Designing a minibinder for the mRNA interferase MazF

The target is the mRNA interferase MazF from Alphaproteobacteria.

Target sequence: MFEVGDVVRFHSTIAGKEKFHLCLGRTENEAIFAFLFLNSGSGFRGDCVLDDGQFPGLPKSPTGKSVVSFSLLVRVKEEKLPAFGATKVGAIDGHLAGELAAFAKEVRSLTRQQQAFVVSALESLFI

Starting binder sequence: DEEIDRELSELAEDFKREVPDGKLEFNKNTGSAVVLQEEPTEKSEPFYKKFSKLYSKKFGNPF

Backbone model:
């Protein structure tokens, strides 16, 4: 099963294609996982832009950047993840989790409840 | 940004009305969205495509 910080590839219904996601773990409903999109380009509020190569398992970015989108929470029922072809391709470490948590504390693209959830999940990766 | 946020908000409301089993919410005050991913249906697929198009224009290209 997936854990916080896993980089997970699966078919995204809303994008209509396969996408890479950062796992934030289980929600208040333990049967539901939450994810953030990982993108190769930025262009909207809540985008955290990092250099390529910081996310294990991501393909080489055509822009030289890896982007974490903090403006869309993707929730997936655990039982549905196999149907979408969910595969762990890597996991972030505590250093990157710390950078993302710091960014998440400052974003304005999340409600306060969403922000608390995201920050708490990322902080669980601190040693 | 306000125009796309309004379009996303309207799309989310239309989605709830036309496809009650789907879960797509948009908060126009923060610009945040939450989607419960489910398998697309004939009713839900057009709404996912519309949202994805607006998302691409504003949120950048997915991998």
């Amino acid at each position: 099963m997936f854990e916080v910080g896993d980089v997970v590839r699966f078919h995204s219904t809303i994008a209509g294609k396969e996408k890479f996601h950062l796992c934030l773990g289980r929600t208040e409903n333990e049967a539901i996982f939450a994810f953030l999109f990982l993108n190769s380009g930025s262009g909207f509020r809540g985008d955290c832009v990092l250099d390529d190569g910081q996310f294990p398992g991501l393909p080489k970015s055509p822009t030289g950047k890896s982007v974490v989108s903090f403006s869309l929470l993707v929730r997936v029922k655990e039982e549905k993840l196999p149907a979408f072809g969910a595969t762990k391709v890597g996991a972030i470490d505590g250093h990157l989790a710390g950078e993302l948590a710091a960014f998440a504390k400052e974003v304005r693209s999340l409600t306060r409840q969403q922000q608390a959830f995201v920050v708490s999940a990322l902080e669980s990766l601190f040693i | 940004d306000e125009e796309i946020d309004r379009e996303l908000s309207e799309l989310a409301e239309d989605f709830k009305r036309e496809v009650p089993d789907g879960k797509l919410e948009f908060n126009k005050n923060t610009g945040s969205a939450v989607v419960l991913q489910e398998e697309p249906t004939e009713k839900s697929e057009p709404f996912y495509k519309k949202f994805s198009k607006l998302y691409s224009k504003k949120f950048g290209n997915p991998f």

All structures and binding effects here are a prediction model's educated guesses, not measurements.

1. The first trial makes L24V/Y48M/F59Y/G60Y in the starting binder, our initial template. Binder Leu24 and Tyr48 rest on target Ile14, with Tyr48 also meeting Thr13, while Phe59 contacts target Phe44 and Ser71 and Gly60 grazes Ser42. The variant is predicted to bind far more weakly. No reliable complex emerges, and the blame cannot be divided among the replacements.

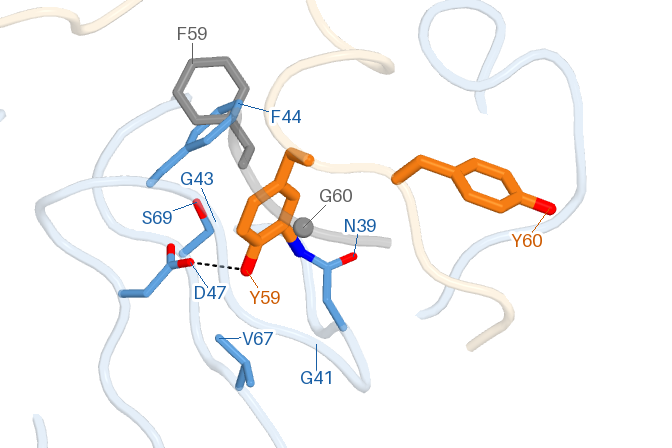
F59Y/G60Y near target Asn39, Phe44 and Ser69, with old side chains gray, new ones orange and target residues blue. These views use one predicted model apiece and draw its polar contacts as dashes; the text goes by what most predictions agree on, which may be fewer bonds.

2. Y48E alone changes the tyrosine lying against target Thr13 and Ile14. Predicted binding is much weaker, with no trustworthy placement of the binder. A charged carboxylate is probably a poor substitute for a ring covering the greasy Ile14.

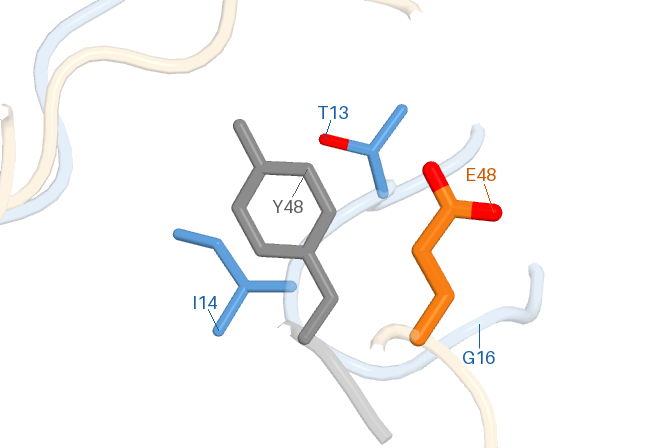
Y48E beside target Thr13, Ile14 and Gly16.

3. P62I replaces a proline in the binder's tail that touches target Lys17 and Lys19. This design is predicted to bind far more tightly and becomes the template. Ile62 settles against target Phe37 and Leu72, and its backbone hydrogen-bonds to Lys19 and Asn39. Freed from the proline ring, the tail likely fits this hydrophobic patch better.

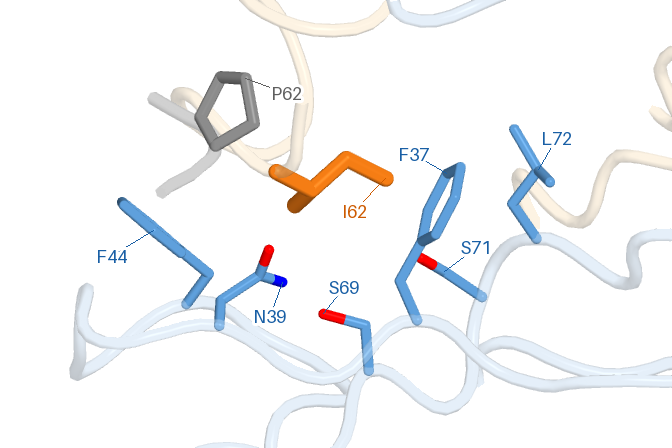
P62I near target Phe37, Asn39 and Leu72, with the old binder laid onto the new pose.

4. A33P/L36K alters the binder's second strand, where Ala33 makes backbone hydrogen bonds with target Ser71 and Leu73, and Leu36 leans on target Arg75 and Lys77. The pair is predicted to bind much more weakly, and its pose is uncertain. Proline lacks the amide hydrogen used in strand pairing, and lysine adds positive charge beside basic residues, so either could be responsible.

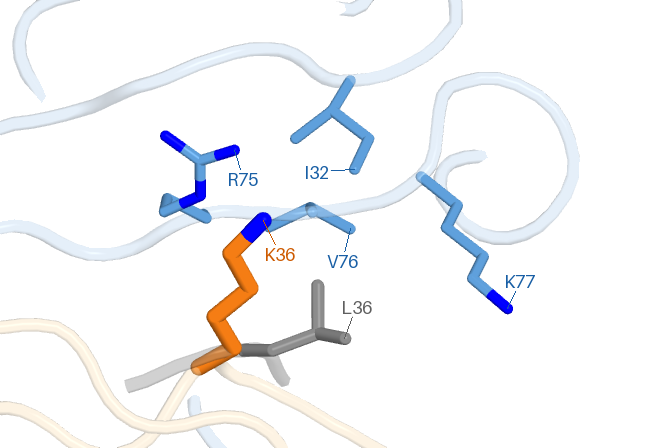
L36K near target Arg75 and Lys77, with the variant laid onto the earlier pose.

5. S52W enlarges a serine in the binder's second helix that only brushes target Ile14. The result is predicted to bind more weakly. Trp52 reaches target Ile14, Ala15 and Phe37, but binder Ile62 loses its backbone bonds to Lys19 and Asn39. The bulky ring may gain its contacts by disturbing the tail.

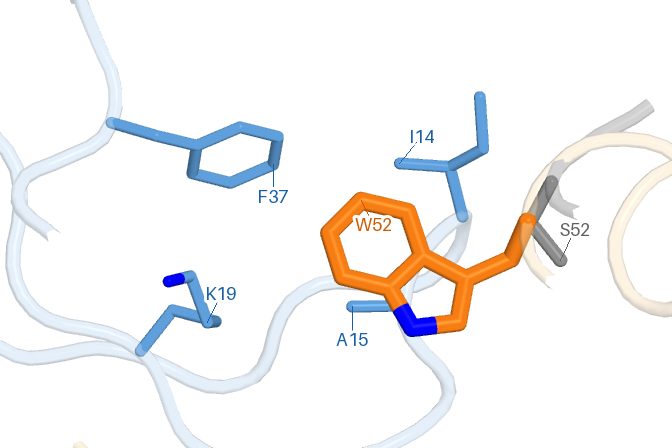
S52W among target Ile14, Ala15, Lys19 and Phe37.

6. S32R/Q37F changes two polar residues. Binder Ser32 touches target Leu110 and hydrogen-bonds to Gln114, while Gln37 bonds to the backbones of target His11, Thr13 and Arg75 and contacts Phe84. Far weaker binding is predicted, without a dependable pose. Arginine may be too large, and phenylalanine cannot make glutamine's side-chain hydrogen bonds.

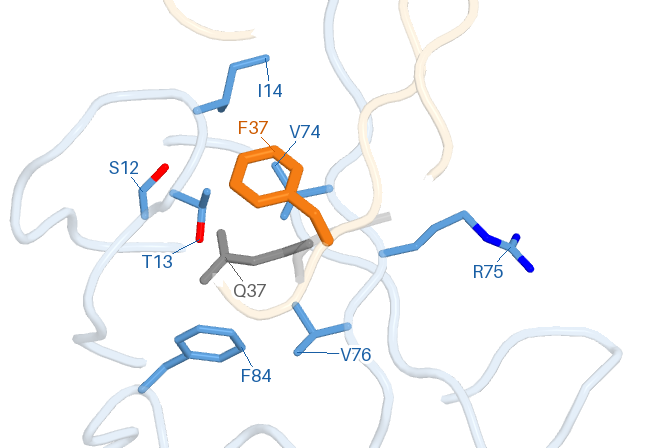
Q37F near target Ser12, Thr13 and Phe84, with the variant laid onto the earlier pose.

7. Next comes K23E/V34T/E45L/F59Y. Binder Lys23 sits near the like-charged target Arg75, which Val34 also touches; Glu45 has no lasting contact, and Phe59 now just skims target Phe44. The combination is predicted to bind more tightly and becomes the template. Glu23 forms a salt bridge with Arg75, and Thr34 adds a hydrogen bond to target Gln114. Both plausibly help, though neither is tested alone.

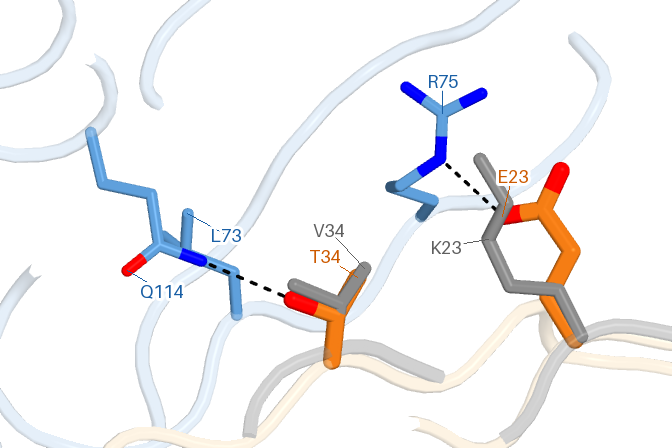
K23E/V34T beside target Leu73, Arg75 and Gln114.

8. S32K replaces the serine that meets target Leu110 and Gln114. Predicted binding weakens. Lys32 lies against target Ser71, Ser109, Leu110 and Gln114 but makes no hydrogen bond, and binder Asn27 and Thr30 lose contacts nearby. As the arginine in trial 6 also hints, a long basic residue seems to suit this spot poorly.

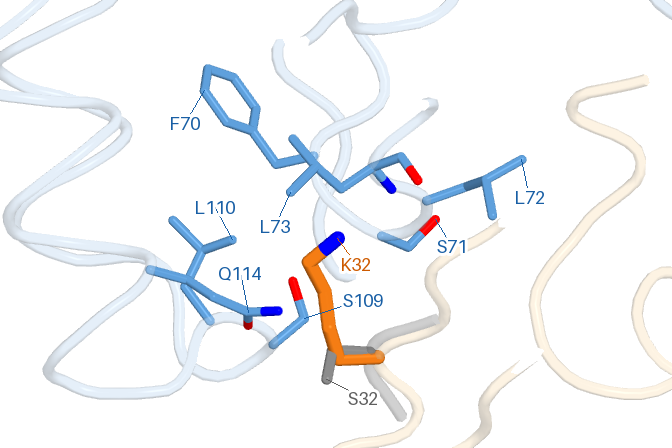
S32K among target Ser71, Ser109, Leu110 and Gln114.

9. V35M/L36Q/E39K/I62Y spans the interface. Binder Val35 pairs with the target strand and touches Ile14 and Val74, Leu36 meets target Arg75 and Lys77, Glu39 forms a salt bridge with target Lys80, and Ile62 covers target Phe37 and Leu72. The variant is predicted to bind far more weakly and cannot be placed reliably. Crowding and the charge reversal are both possible causes.

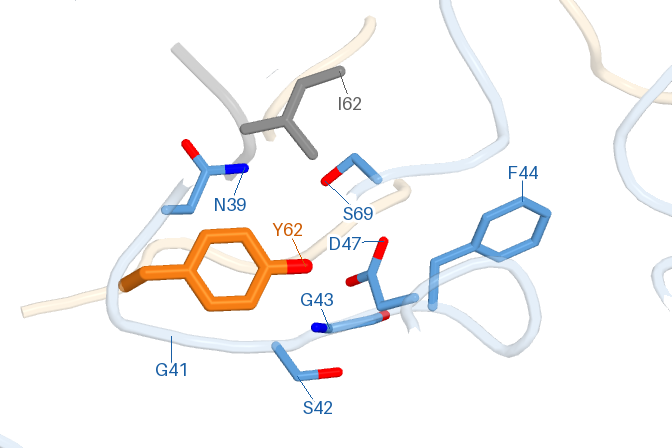
I62Y near target Asn39, Phe44 and Ser69, with the variant laid onto the earlier pose.

10. This trial makes T34I/L36Q/Q37M/F63L. Binder Thr34 and Leu36 flank target Arg75, Gln37 bonds to target His11 and Thr13, and Phe63 contacts target Ile14, Ala15, Phe37 and Leu72. Binding is predicted to be much weaker, and no convincing complex forms. Removing the hydrogen-bonding side chains of Thr34 and Gln37 may contribute.

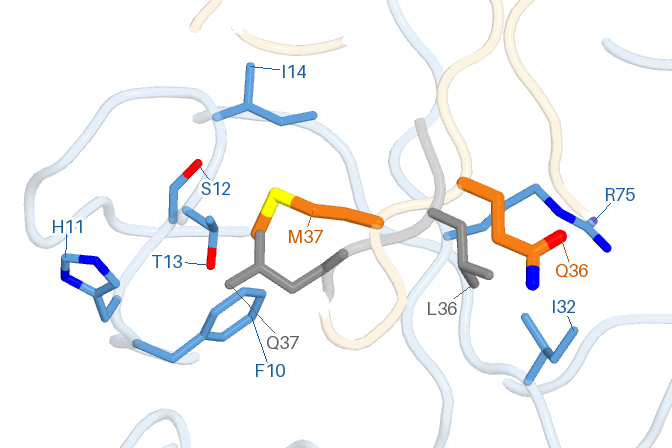
L36Q/Q37M near target His11, Thr13 and Arg75.

11. N61S shortens a tail residue in marginal contact with target Asn39. It is predicted to bind about as tightly as the template, which is kept. Ser61 hydrogen-bonds to Asn39 through its backbone, so the choice between these side chains may matter little.

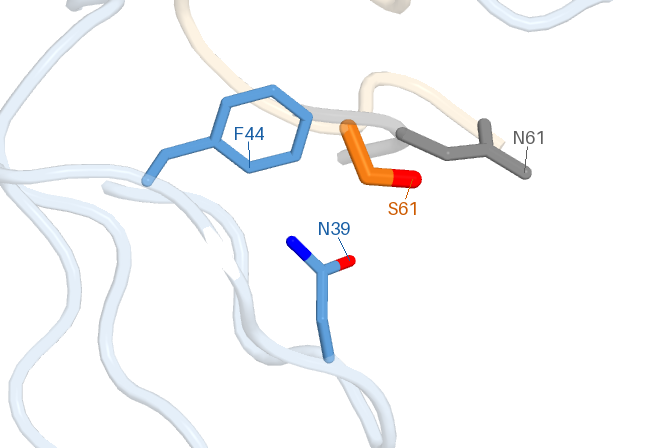
N61S beside target Asn39 and Phe44.

12. F51Y adds a hydroxyl to a binder ring that lightly touches target Ile14. The design is predicted to bind far more weakly. Tyr51 rests on Ile14, while binder Asn27, Thr30 and Ser32 lose contacts with target Leu110 or Thr111. The hydroxyl may be unwelcome in nonpolar surroundings, but the local contacts do not explain so large a drop.

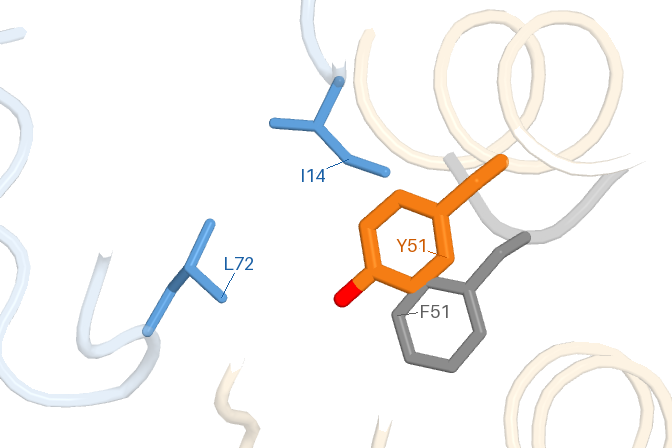
F51Y beside target Ile14 and Leu72.

13. E23P/A33I/V35I/E39R changes the glutamates paired with target Arg75 and Lys80, plus two residues whose backbones bond to the target at Ser71, Leu73 and Arg75. Much weaker binding is predicted. Both isoleucines touch target Leu72, but both salt bridges vanish, along with position 33's bond to Ser71. The added bulk apparently cannot make up for these losses.

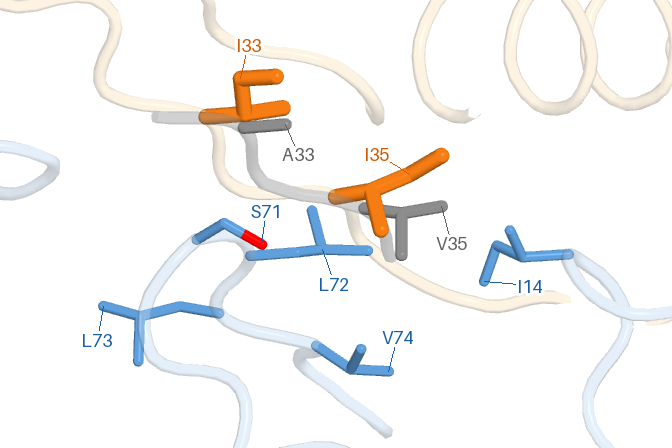
A33I/V35I along target Ser71, Leu72, Leu73 and Val74.

14. In F26Y/N29D/Q37M/S52A, binder Phe26 and Asn29 have no persistent contacts, Ser52 grazes target Ile14, and Gln37 bonds to target His11 and Thr13. This set is predicted to bind far more weakly. Met37 still contacts target Ser12, Val76 and Phe84 but loses those hydrogen bonds. That is the likeliest cause, although the other replacements could affect the binder's fold.

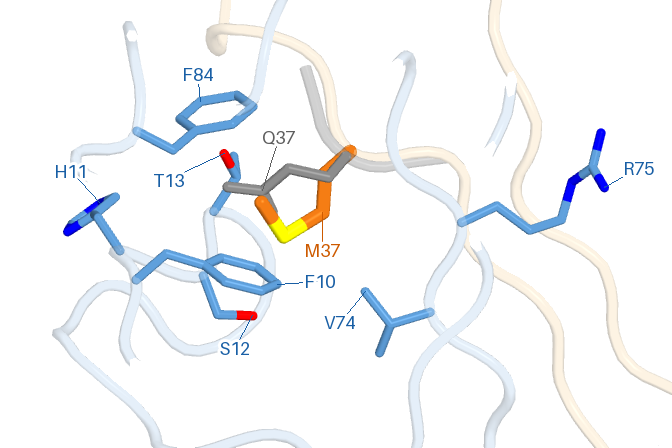
Q37M among target His11, Ser12, Thr13 and Phe84.

15. E7Q/A12V changes two residues in the binder's first helix, neither in regular contact with MazF. Predicted binding is essentially unchanged, and the template stays. The new side chains also remain off the interface, which probably explains the result.

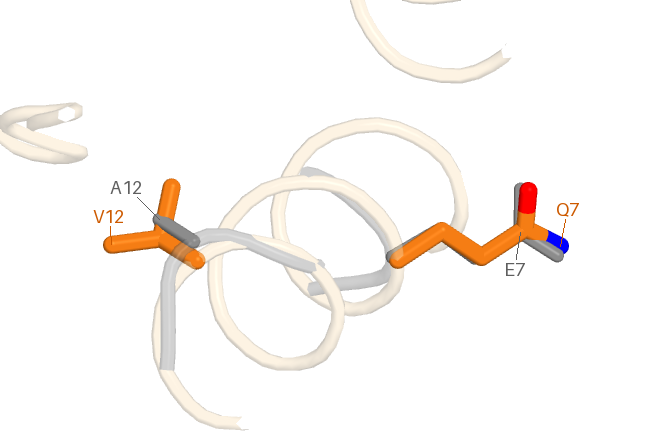
E7Q/A12V, with no target residue close enough to draw.

16. A12V/S52A pairs two earlier replacements, one off the interface and one at the serine skimming target Ile14. Together they are predicted to bind more tightly, giving a new template. Ala52 now sits against Ile14, while Val12 stays clear of the target. A small, helix-favoring side chain may fit where tryptophan was too bulky, but neither replacement is isolated.

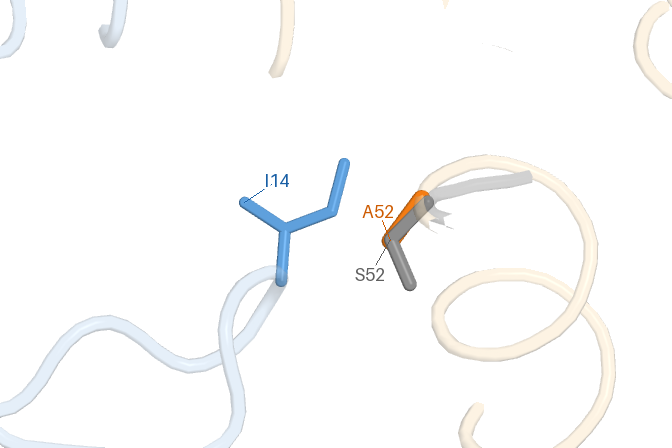
S52A beside target Ile14.

17. E39D/Y59F trims binder Glu39, which meets target Lys80 and Phe84, and Tyr59, whose backbone bonds to target Ser71. The variant is predicted to bind more weakly. Asp39 keeps the salt bridge but loses Phe84, and Phe59 trades its hydrogen bond for packing against target Arg45, Ser71 and Ser109. Either loss could matter.

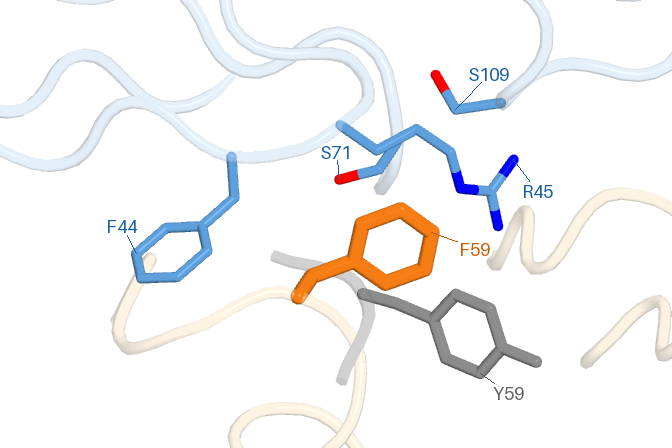
Y59F among target Phe44, Arg45, Ser71 and Ser109.

18. E23Q/E38T/Y55L/K58F replaces binder residues that respectively pair with target Arg75, bond to Thr13, bond to Ser71 and brush Phe44. Predicted binding is far weaker. Thr38 keeps its backbone bond, Leu55 meets target Ile14 and Phe58 covers Phe44, but the Arg75 salt bridge and Tyr55's hydrogen bond are gone. New hydrophobic contacts seem a poor exchange for these polar ones.

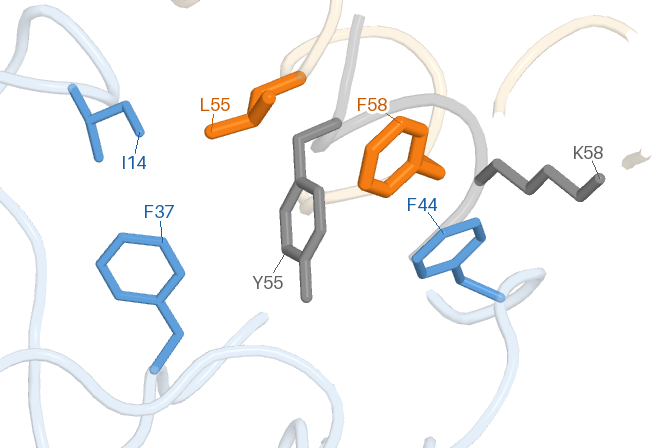
Y55L/K58F near target Ile14, Phe37 and Phe44, with the old binder laid onto the new pose.

The best design is the template from trial 16, carrying A12V/K23E/V34T/E45L/S52A/F59Y/P62I. Its interface is modelled with confidence, and it is predicted to bind far more tightly than the starting binder.

Final binder sequence: DEEIDRELSELVEDFKREVPDGELEFNKNTGSATVLQEEPTEKSLPFYKKFAKLYSKKYGNIF

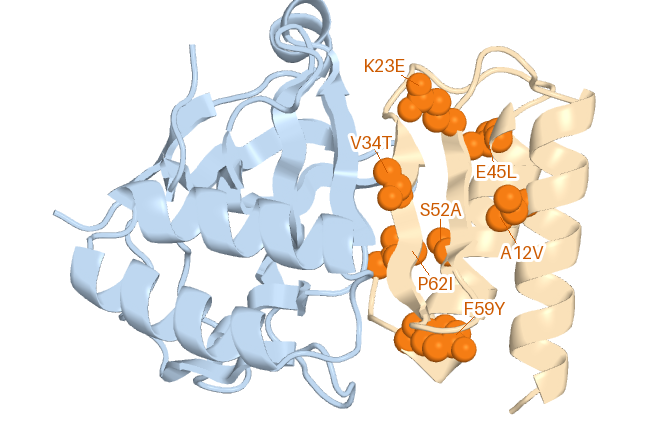
The final complex, with the target pale blue, the binder pale orange and side chains that differ from the start as orange spheres.

The predictions favor a binder whose residues 33 to 37 pair with the MazF backbone at Ser71, Leu73 and Arg75. They favor compact Ala33 and Val35 along that stretch, and Gln37 at its end to hydrogen-bond with target His11 and Thr13. Around it, the preferred design offers small hydroxyl side chains at 32 and 34 to target Gln114, and glutamates at 23 and 39 to target Arg75 and Lys80, though most of these were changed only in groups.

The target's hydrophobic patch of Ile14, Phe37 and Leu72 appears best served by binder Tyr48, Phe51, a small residue at 52 and isoleucine at 62, the clearest single gain. Single replacements argue against an acid at 48, a ring hydroxyl at 51, bulk at 52 and a long basic side chain at 32. Grouped ones suggest avoiding proline in the strands, and keeping well-placed hydrogen bonds and salt bridges even when a replacement offers more hydrophobic contact.